Substitutions in a minibinder against a gammaproteobacterial ATP/GTP-binding protein

A tryptophan on one of the target's strands marked this site, next to a patch of leucine, isoleucine and methionine side chains. The target was an ATP/GTP-binding protein from Gammaproteobacteria, possibly just one domain of it.

Target sequence: MQRRLTFTHHRASPGLVNVPRHWVRCNPQGTQIAFLMRDDNGIVQLWLISPQGGEPRQLTHNKTDIQSAFNWHPSGEWLGFVLDNRIACAHAQSGEVEYLTENHANPPSADAVVFSPDGQWLAWMEDGQLWITETDR

Starting 93-residue minibinder: SDVEVTTRRDGDVINATITADDEDDEFARPEISAAIIATTLNFIQAEAGPNLRSEDFSARLRVLGDDDELEYEVTVTIRGREYVLNFTVRYRN

Folding the sequences together gives this model.
Amino acid sequence: MQRRLTFTHHRASPGLVNVPRHWVRCNPQGTQIAFLMRDDNGIVQLWLISPQGGEPRQLTHNKTDIQSAFNWHPSGEWLGFVLDNRIACAHAQSGEVEYLTENHANPPSADAVVFSPDGQWLAWMEDGQLWITETDR
Amino acid sequence: SDVEVTTRRDGDVINATITADDEDDEFARPEISAAIIATTLNFIQAEAGPNLRSEDFSARLRVLGDDDELEYEVTVTIRGREYVLNFTVRYRN
Repeated sequence: MQRRLTFTHHRASPGLVNVPRHWVRCNPQGTQIAFLMRDDNGIVQLWLISPQGGEPRQLTHNKTDIQSAFNWHPSGEWLGFVLDNRIACAHAQSGEVEYLTENHANPPSADAVVFSPDGQWLAWMEDGQLWITETDR
Repeated sequence: SDVEVTTRRDGDVINATITADDEDDEFARPEISAAIIATTLNFIQAEAGPNLRSEDFSARLRVLGDDDELEYEVTVTIRGREYVLNFTVRYRN
């Protein structure tokens, strides 16, 4: 367990320029913990692990780094984040990634992408403003 | 993860305090940003009610003061009515 959830990766060497800030976030059901970690190709992906322990499972298999912190949809079936300068979400079982916005001239903030309480909206900060889109989820 | 938000409403002005546990935790910023966004979304949803469309509201974020990232102003317009959410970030330590 400890070796696979290394706090050292997030604390001892936070200087990786394109690595989003680390978070360990439990889904609403309390059955899955998500976190960001580099895969074997050095790409920042979402990973899942059971709170009961075991091996972490790589969820996303993107060709580029996830560019932000992430958050769970209130259903527990999706996670939202920034990918390819777009707002994206990943299905929590399959790891399938869908884009919710088109590519913008300025990148969304790496800090947070947040779902509304009913899950119908997703918001983020970009270019000094607050932005929102429908999730259709 | 240990970010707390308290709000006090005075008409169309909402004053929110975001309290984080550890000033030295350089990884607290995403939680603070998430709290600002979540508080704003909760307010919009509660104030506007059901059937909200994207054209029914807008929001403007402004960082107040220098680059200390401790004060934010979010101006929300819902169907022509303007609200101001003032956020102050504080650390317990």

All structures were computed rather than measured, as was each verdict on whether a substitution strengthened, weakened or maintained binding. Each variant was built on the baseline, the best design up to then, and compared with it. Substitutions were always in the binder and were kept only where stated.

1. The first variant combined L to I at position 52, F to I at position 57 and A to L at position 59. Loop residue L52 had touched target W121, while on the third strand F57 had met target W121 and I132, and A59 had grazed target L130. The predicted effect was strongly positive, and this became the baseline. I52 and I57 stayed against the tryptophan, L59 reached target L130 and I132, and binder V74 also met L130. Leucine plausibly filled a hydrophobic gap, though its contribution was not isolated here.

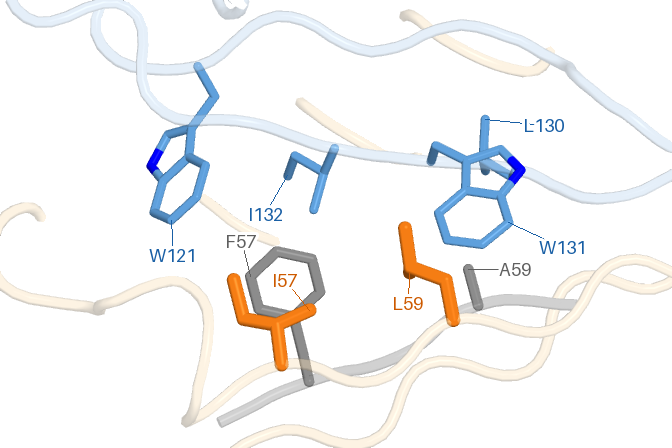
A to L at position 59 and F to I at position 57, with old side chains gray, new ones orange, and target W121, L130 and I132 blue. These views use one predicted model apiece and draw its polar contacts as dashes; the discussion ignores those that don't recur across predictions.

2. Next came P to A at position 30, L to A at position 59 and L to F at position 61. On the target, P30 had contacted D111, L59 had covered L130 and I132, and L61 had met M125 and Q129. This was a far poorer predicted binder. A30 made only glancing contact, A59 lost target I132, and position 61 lost its backbone hydrogen bond to target Q129, suggesting a loosened strand.

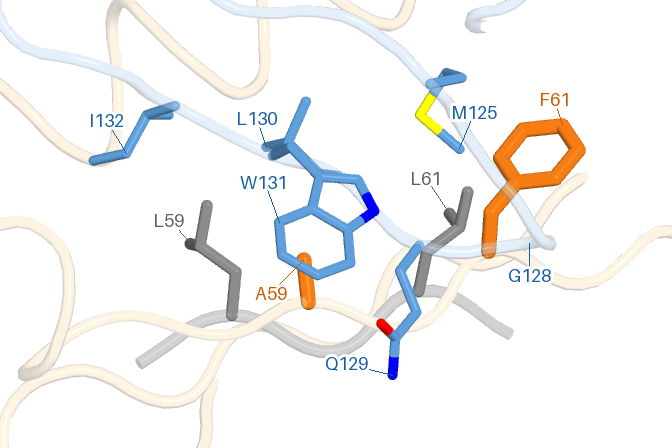
L to F at position 61 and L to A at position 59, near target M125, Q129, L130 and I132.

3. F to N at position 27 replaced a helix residue that had rested against target R21. It was predicted to be tolerated, with no real change, and was not kept. N27 only brushed target P20, while binder R53 gained a salt bridge to target E134. The ring apparently mattered little in this baseline, or the new bridge compensated.

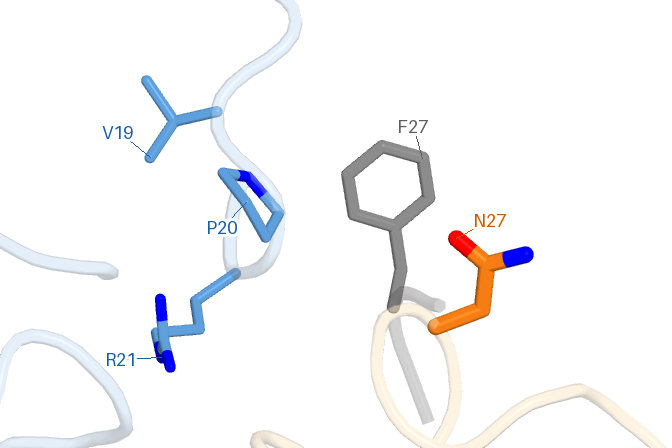
F to N at position 27, beside target V19, P20 and R21.

4. This variant carried F to Q at position 27, I to F at position 52 and S to P at position 54. F27 had touched target R21, and the other two target W121. The set was expected to hurt. Q27 found no stable partner, and although F52 and P54 still met the tryptophan, binder I57 no longer did. Position 54 also lost its backbone hydrogen bond to target E134, perhaps because proline constrains the loop and has no amide hydrogen.

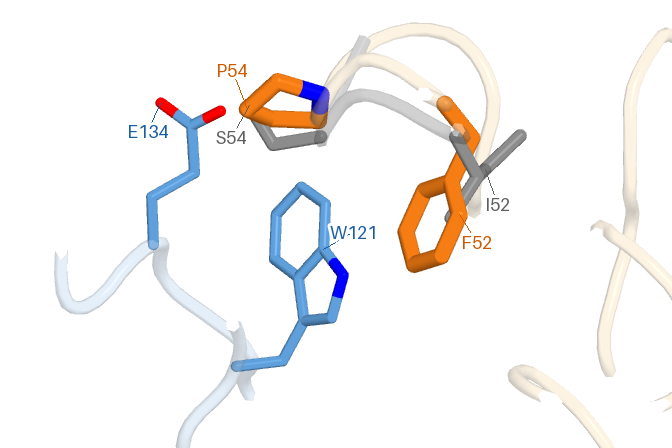
S to P at position 54 and I to F at position 52 near target W121 and E134, with the old binder overlaid on the new pose.

5. L to G at position 59 removed the side chain lying across target L130 and I132. It was predicted to weaken binding greatly. Glycine scarcely reached target Q129 and L130, the binder shifted, and its V74 left L130. This single substitution showed that the leucine mattered, probably for both hydrophobic burial and strand stability.

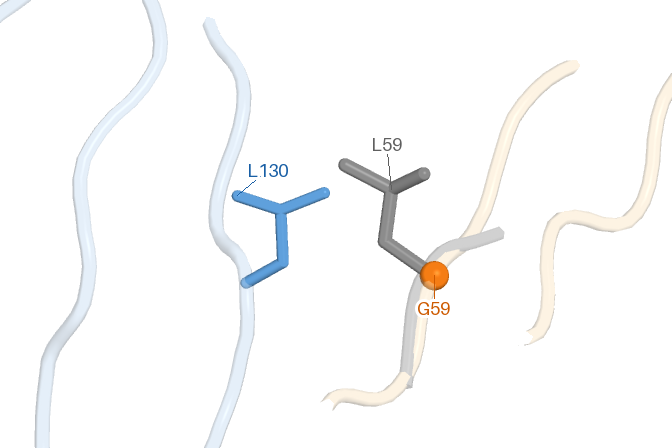
L to G at position 59 near target L130, with the old binder overlaid on the new pose.

6. E to I at position 31 replaced a helix glutamate that had formed a salt bridge with target R25. The substitution was predicted to be advantageous and entered the baseline. I31 settled against target F7 and P20, and the binder moved, bringing its E4 against target R4 while its S33 lost a hydrogen bond to target D111. Burying nonpolar surface seemingly outweighed the lost polar interactions.

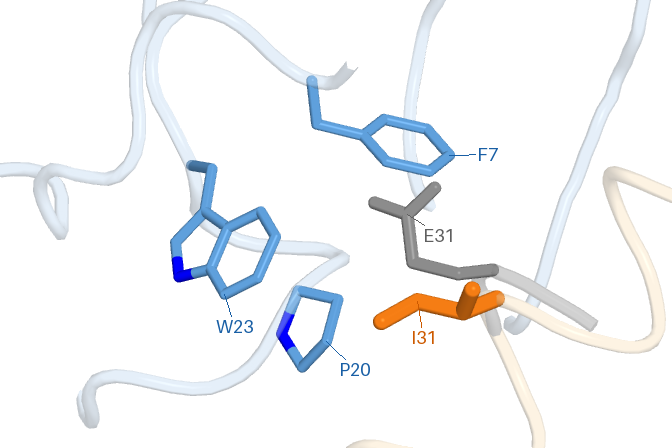
E to I at position 31 near target F7, P20 and W23, with the old binder overlaid on the new pose.

7. F to N at position 27 came with L to V at position 61 and D to P at position 67. F27 had now lain against target P20 and W23, L61 against target M125 and Q129, and D67 had lacked a steady partner. The predicted effect was strongly negative. In a shifted pose, N27 kept only P20, and V61 traded target M125 for L130. Smaller side chains probably covered less surface, and proline may have strained its loop.

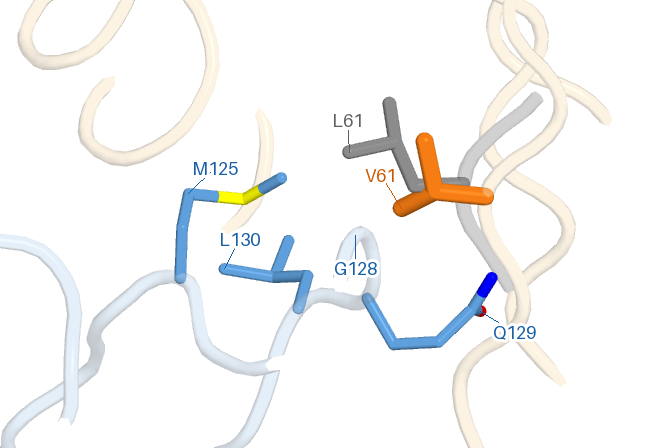
L to V at position 61, beside target M125, Q129 and L130.

8. A to N at position 34 and N to R at position 42 accompanied L to V at position 61. Their target partners had been F7 for A34, P117 for N42, and M125 and Q129 for L61. The result was a poorer predicted binder. R42 and V61 retained those partners, but N34 left F7, and binder I31 slipped off target P20. A larger polar residue may have unseated the helix.

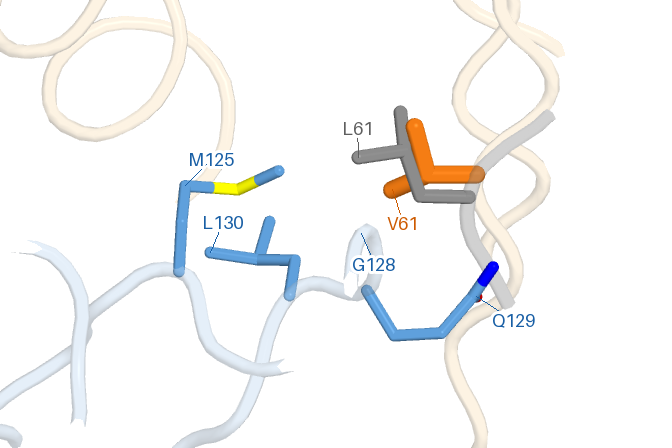
L to V at position 61, with target M125, G128, Q129 and L130.

9. The substitutions were D to L at position 2, I to L at position 36 and R to W at position 53. D2 had skimmed target R4, T6 and F7, I36 had touched target M125, and R53 had formed salt bridges with target E134 and D136. Together they were predicted to be very damaging. L2 had no lasting contact, L36 kept M125, and W53 leaned on E134. Losing the positive charge beside that acidic pair was a likely contributor.

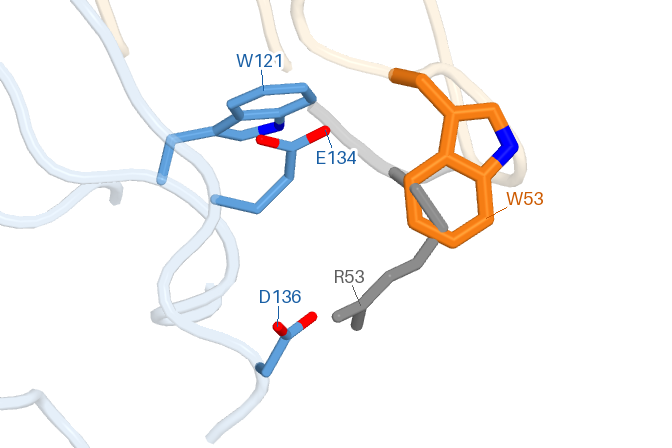
R to W at position 53, near target W121, E134 and D136.

10. D to I at position 2 was joined by E to D at position 4 and L to E at position 59. D2 had made only light contact, E4 had paired with target R4, and L59 had covered target L130 and I132. Binding was predicted to weaken sharply. I2 reached target W23, D4 lost the salt bridge, and E59 hydrogen-bonded to the backbone of I132. That bond probably could not repay placing a charge against hydrophobic side chains.

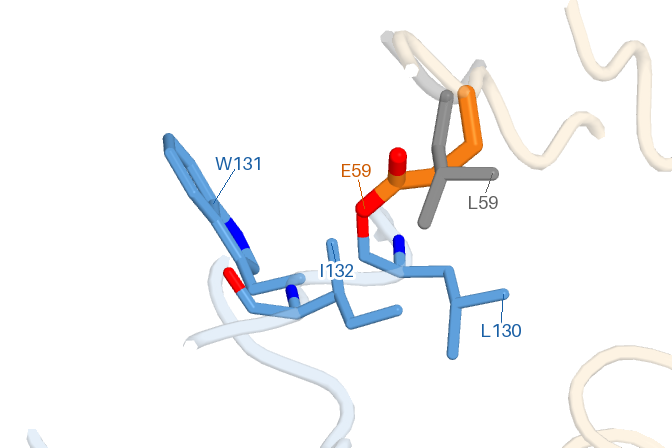
L to E at position 59, beside target L130, W131 and I132.

11. A to Q at position 34, L to A at position 59 and L to V at position 61 altered residues facing target F7, L130 and I132, and M125 and Q129, respectively. This was expected to hurt considerably. Q34 hydrogen-bonded to target R25 and N71, but A59 lost I132 and V61 lost Q129. The new polar bonds apparently did not offset the reduced strand contact.

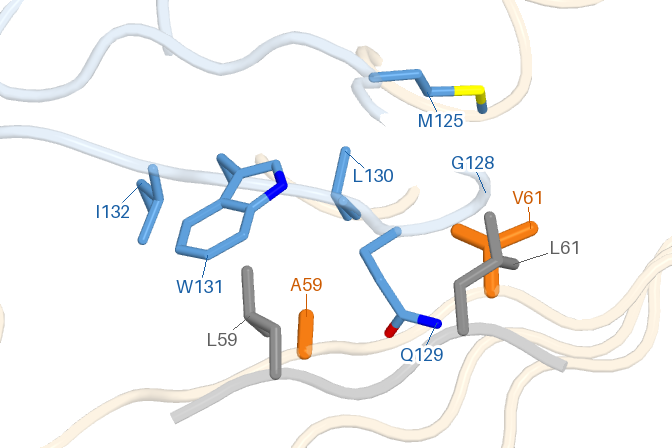
L to V at position 61 and L to A at position 59, near target M125, Q129, L130 and I132.

12. This variant had P to Y at position 30, I to M at position 31 and R to S at position 53. On the target, P30 had met P20 and D111, I31 had met F7 and P20, and R53 had paired with E134 and D136. It was a much poorer predicted binder. Y30 found new neighbours and hydrogen-bonded to target R25, but M31 disengaged and S53 could not form salt bridges. The bulky tyrosine may also have displaced the helix.

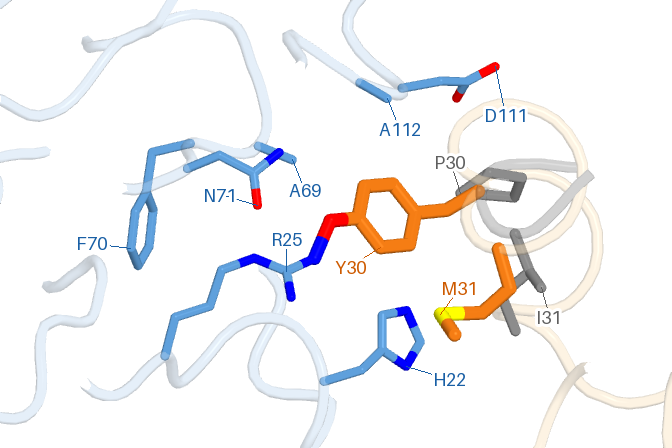
P to Y at position 30 and I to M at position 31, near target H22, R25 and D111.

13. F to N at position 27, I to A at position 31 and I to F at position 57 were combined. F27 had touched target P20 and W23, I31 target F7 and P20, and I57 target W121. The predicted effect was negative. F57 added target I132, but N27 moved to target R21 and A31 held no steady contact. Thinner hydrophobic coverage around P20 was a plausible cause.

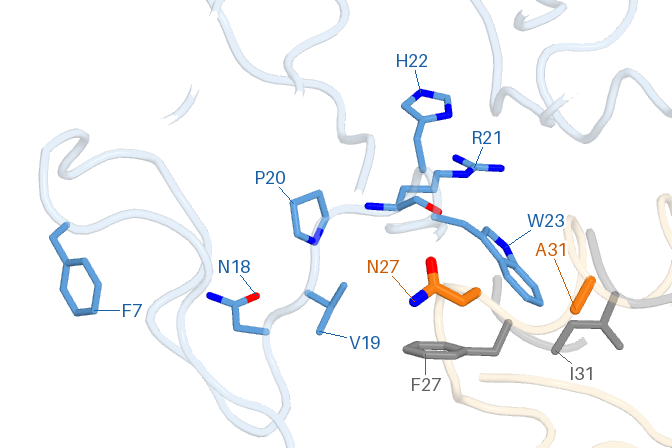
F to N at position 27 and I to A at position 31, near target F7, P20, R21 and W23.

14. V to F at position 3 came with L to M at position 41 and R to Y at position 53. V3 had contacted target F7, L41 had nestled among target V114, F115, S116, A123 and I132, and R53 had bridged the acidic pair. The combination was predicted to be highly damaging. F3 lost contact, M41 exchanged V114 and F115 for target W121, and Y53 made only faint contact. Both poorer fit and lost charge could have contributed.

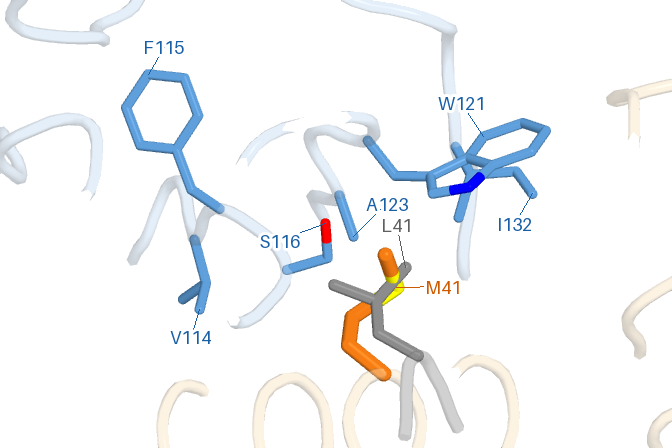
L to M at position 41, among target V114, F115, S116, W121, A123 and I132.

15. T to L at position 7 accompanied F to N at position 27 and L to V at position 61. T7 had grazed target M1, F27 had covered target P20 and W23, and L61 had met target M125 and Q129. These were predicted to weaken binding. L7 had no stable partner and N27 hardly reached the ring's former neighbours, while V61 kept its contacts and added target L130. Binder R29 lost a salt bridge to target D111, so the helix may have loosened.

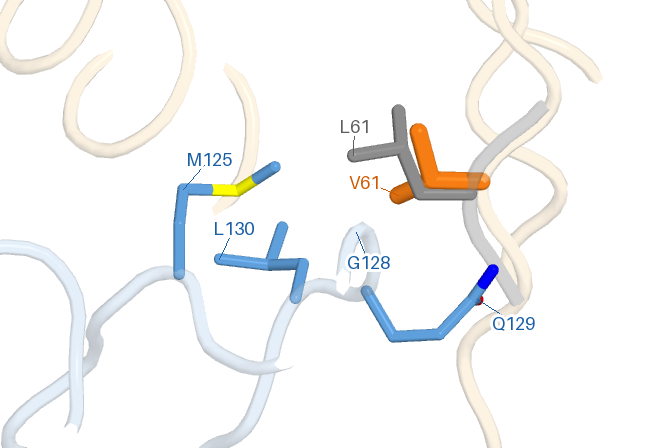
L to V at position 61, next to target M125, Q129 and L130.

16. S to E at position 33, P to K at position 50 and L to Y at position 61 followed. S33 and L61 had shared target M125, L61 had also met target Q129, and P50 had brushed target Q120. The variant was a far poorer predicted binder. K50 and Y61 preserved the old contacts, but E33 barely reached M125, and binder R29 parted from target D111. Repulsion between the new glutamate and that aspartate was one possible reason.

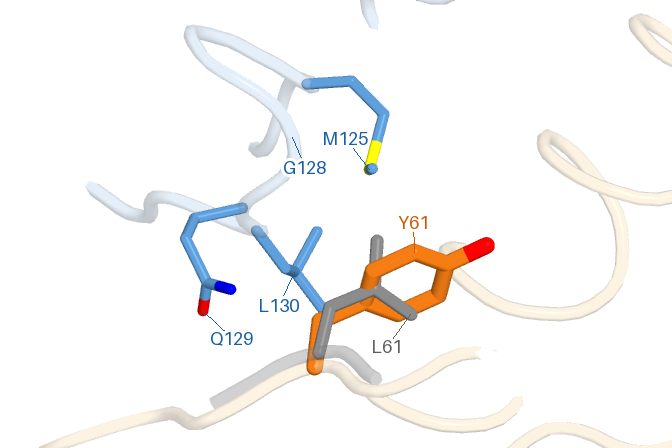
L to Y at position 61, beside target M125, Q129 and L130.

17. L to Y at position 41 was combined with I to V at position 52 and L to A at position 59. L41 had sat by target V114 and A123, I52 had skimmed target Q120 and W121, and L59 had covered target L130 and I132. The set was expected to hurt severely. No reliable pose emerged, so contacts could not explain the result, though tyrosine may have been too large for the space.

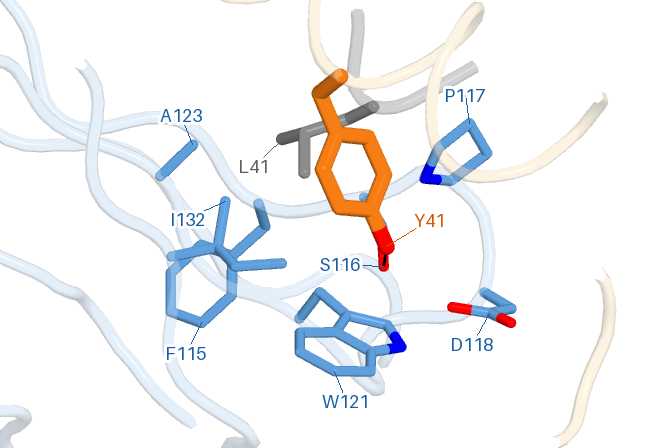
L to Y at position 41, with target F115, S116, W121, A123 and I132.

18. E to D at position 4, L to Y at position 59 and L to R at position 61 changed the partner of target R4 and the leucines over target M125, Q129, L130 and I132. The predicted effect was strongly negative. D4 lost its salt bridge, Y59 met Q129 and L130 but missed I132, and R61 retained only M125. The larger, more polar side chains probably fitted this patch badly.

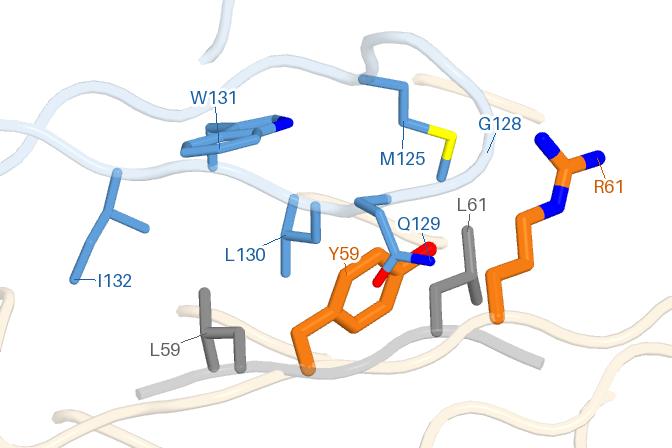
L to Y at position 59 and L to R at position 61, near target M125, Q129, L130 and I132.

The best design overall was variant 6, a far better predicted binder than the start. It carried E to I at position 31, L to I at position 52, F to I at position 57 and A to L at position 59.

Final sequence: SDVEVTTRRDGDVINATITADDEDDEFARPIISAAIIATTLNFIQAEAGPNIRSEDISLRLRVLGDDDELEYEVTVTIRGREYVLNFTVRYRN

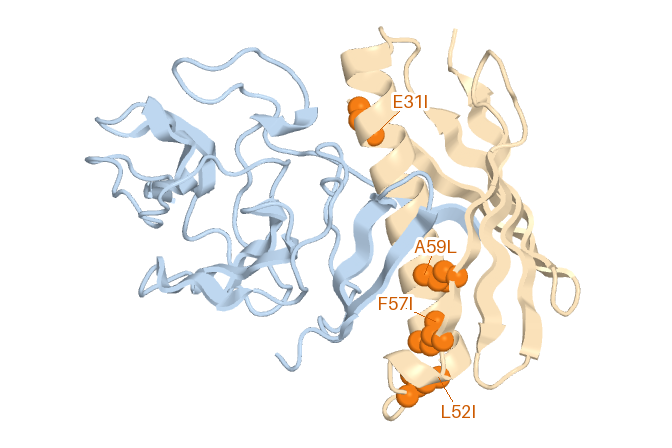
The whole final complex, with the target pale blue, the binder pale orange and side chains that differ from the start as orange spheres.

The predictions favored medium-sized aliphatic side chains over the target's hydrophobic patches. The firmest evidence came from single substitutions: leucine at binder position 59 against target L130 and I132, and isoleucine at 31 against target F7 and P20. Combined substitutions suggested keeping binder L41 by target V114 and A123, L61 by target M125 and Q129, and a small residue at 34. Binder I37 also lay centrally but was never varied, and S54 and I57 covered target W121. Binder F27 was dispensable early but may have mattered once it reached target W23.

Around that core, the predictions favored complementary charges: binder R53 with target E134 and D136, binder E4 with target R4, and binder R29 with target D111. They disfavored variants that shrank, charged or enlarged position 59, replaced the leucines at 41 or 61, removed the charge at 53, or gained hydrogen bonds at the expense of hydrophobic contact.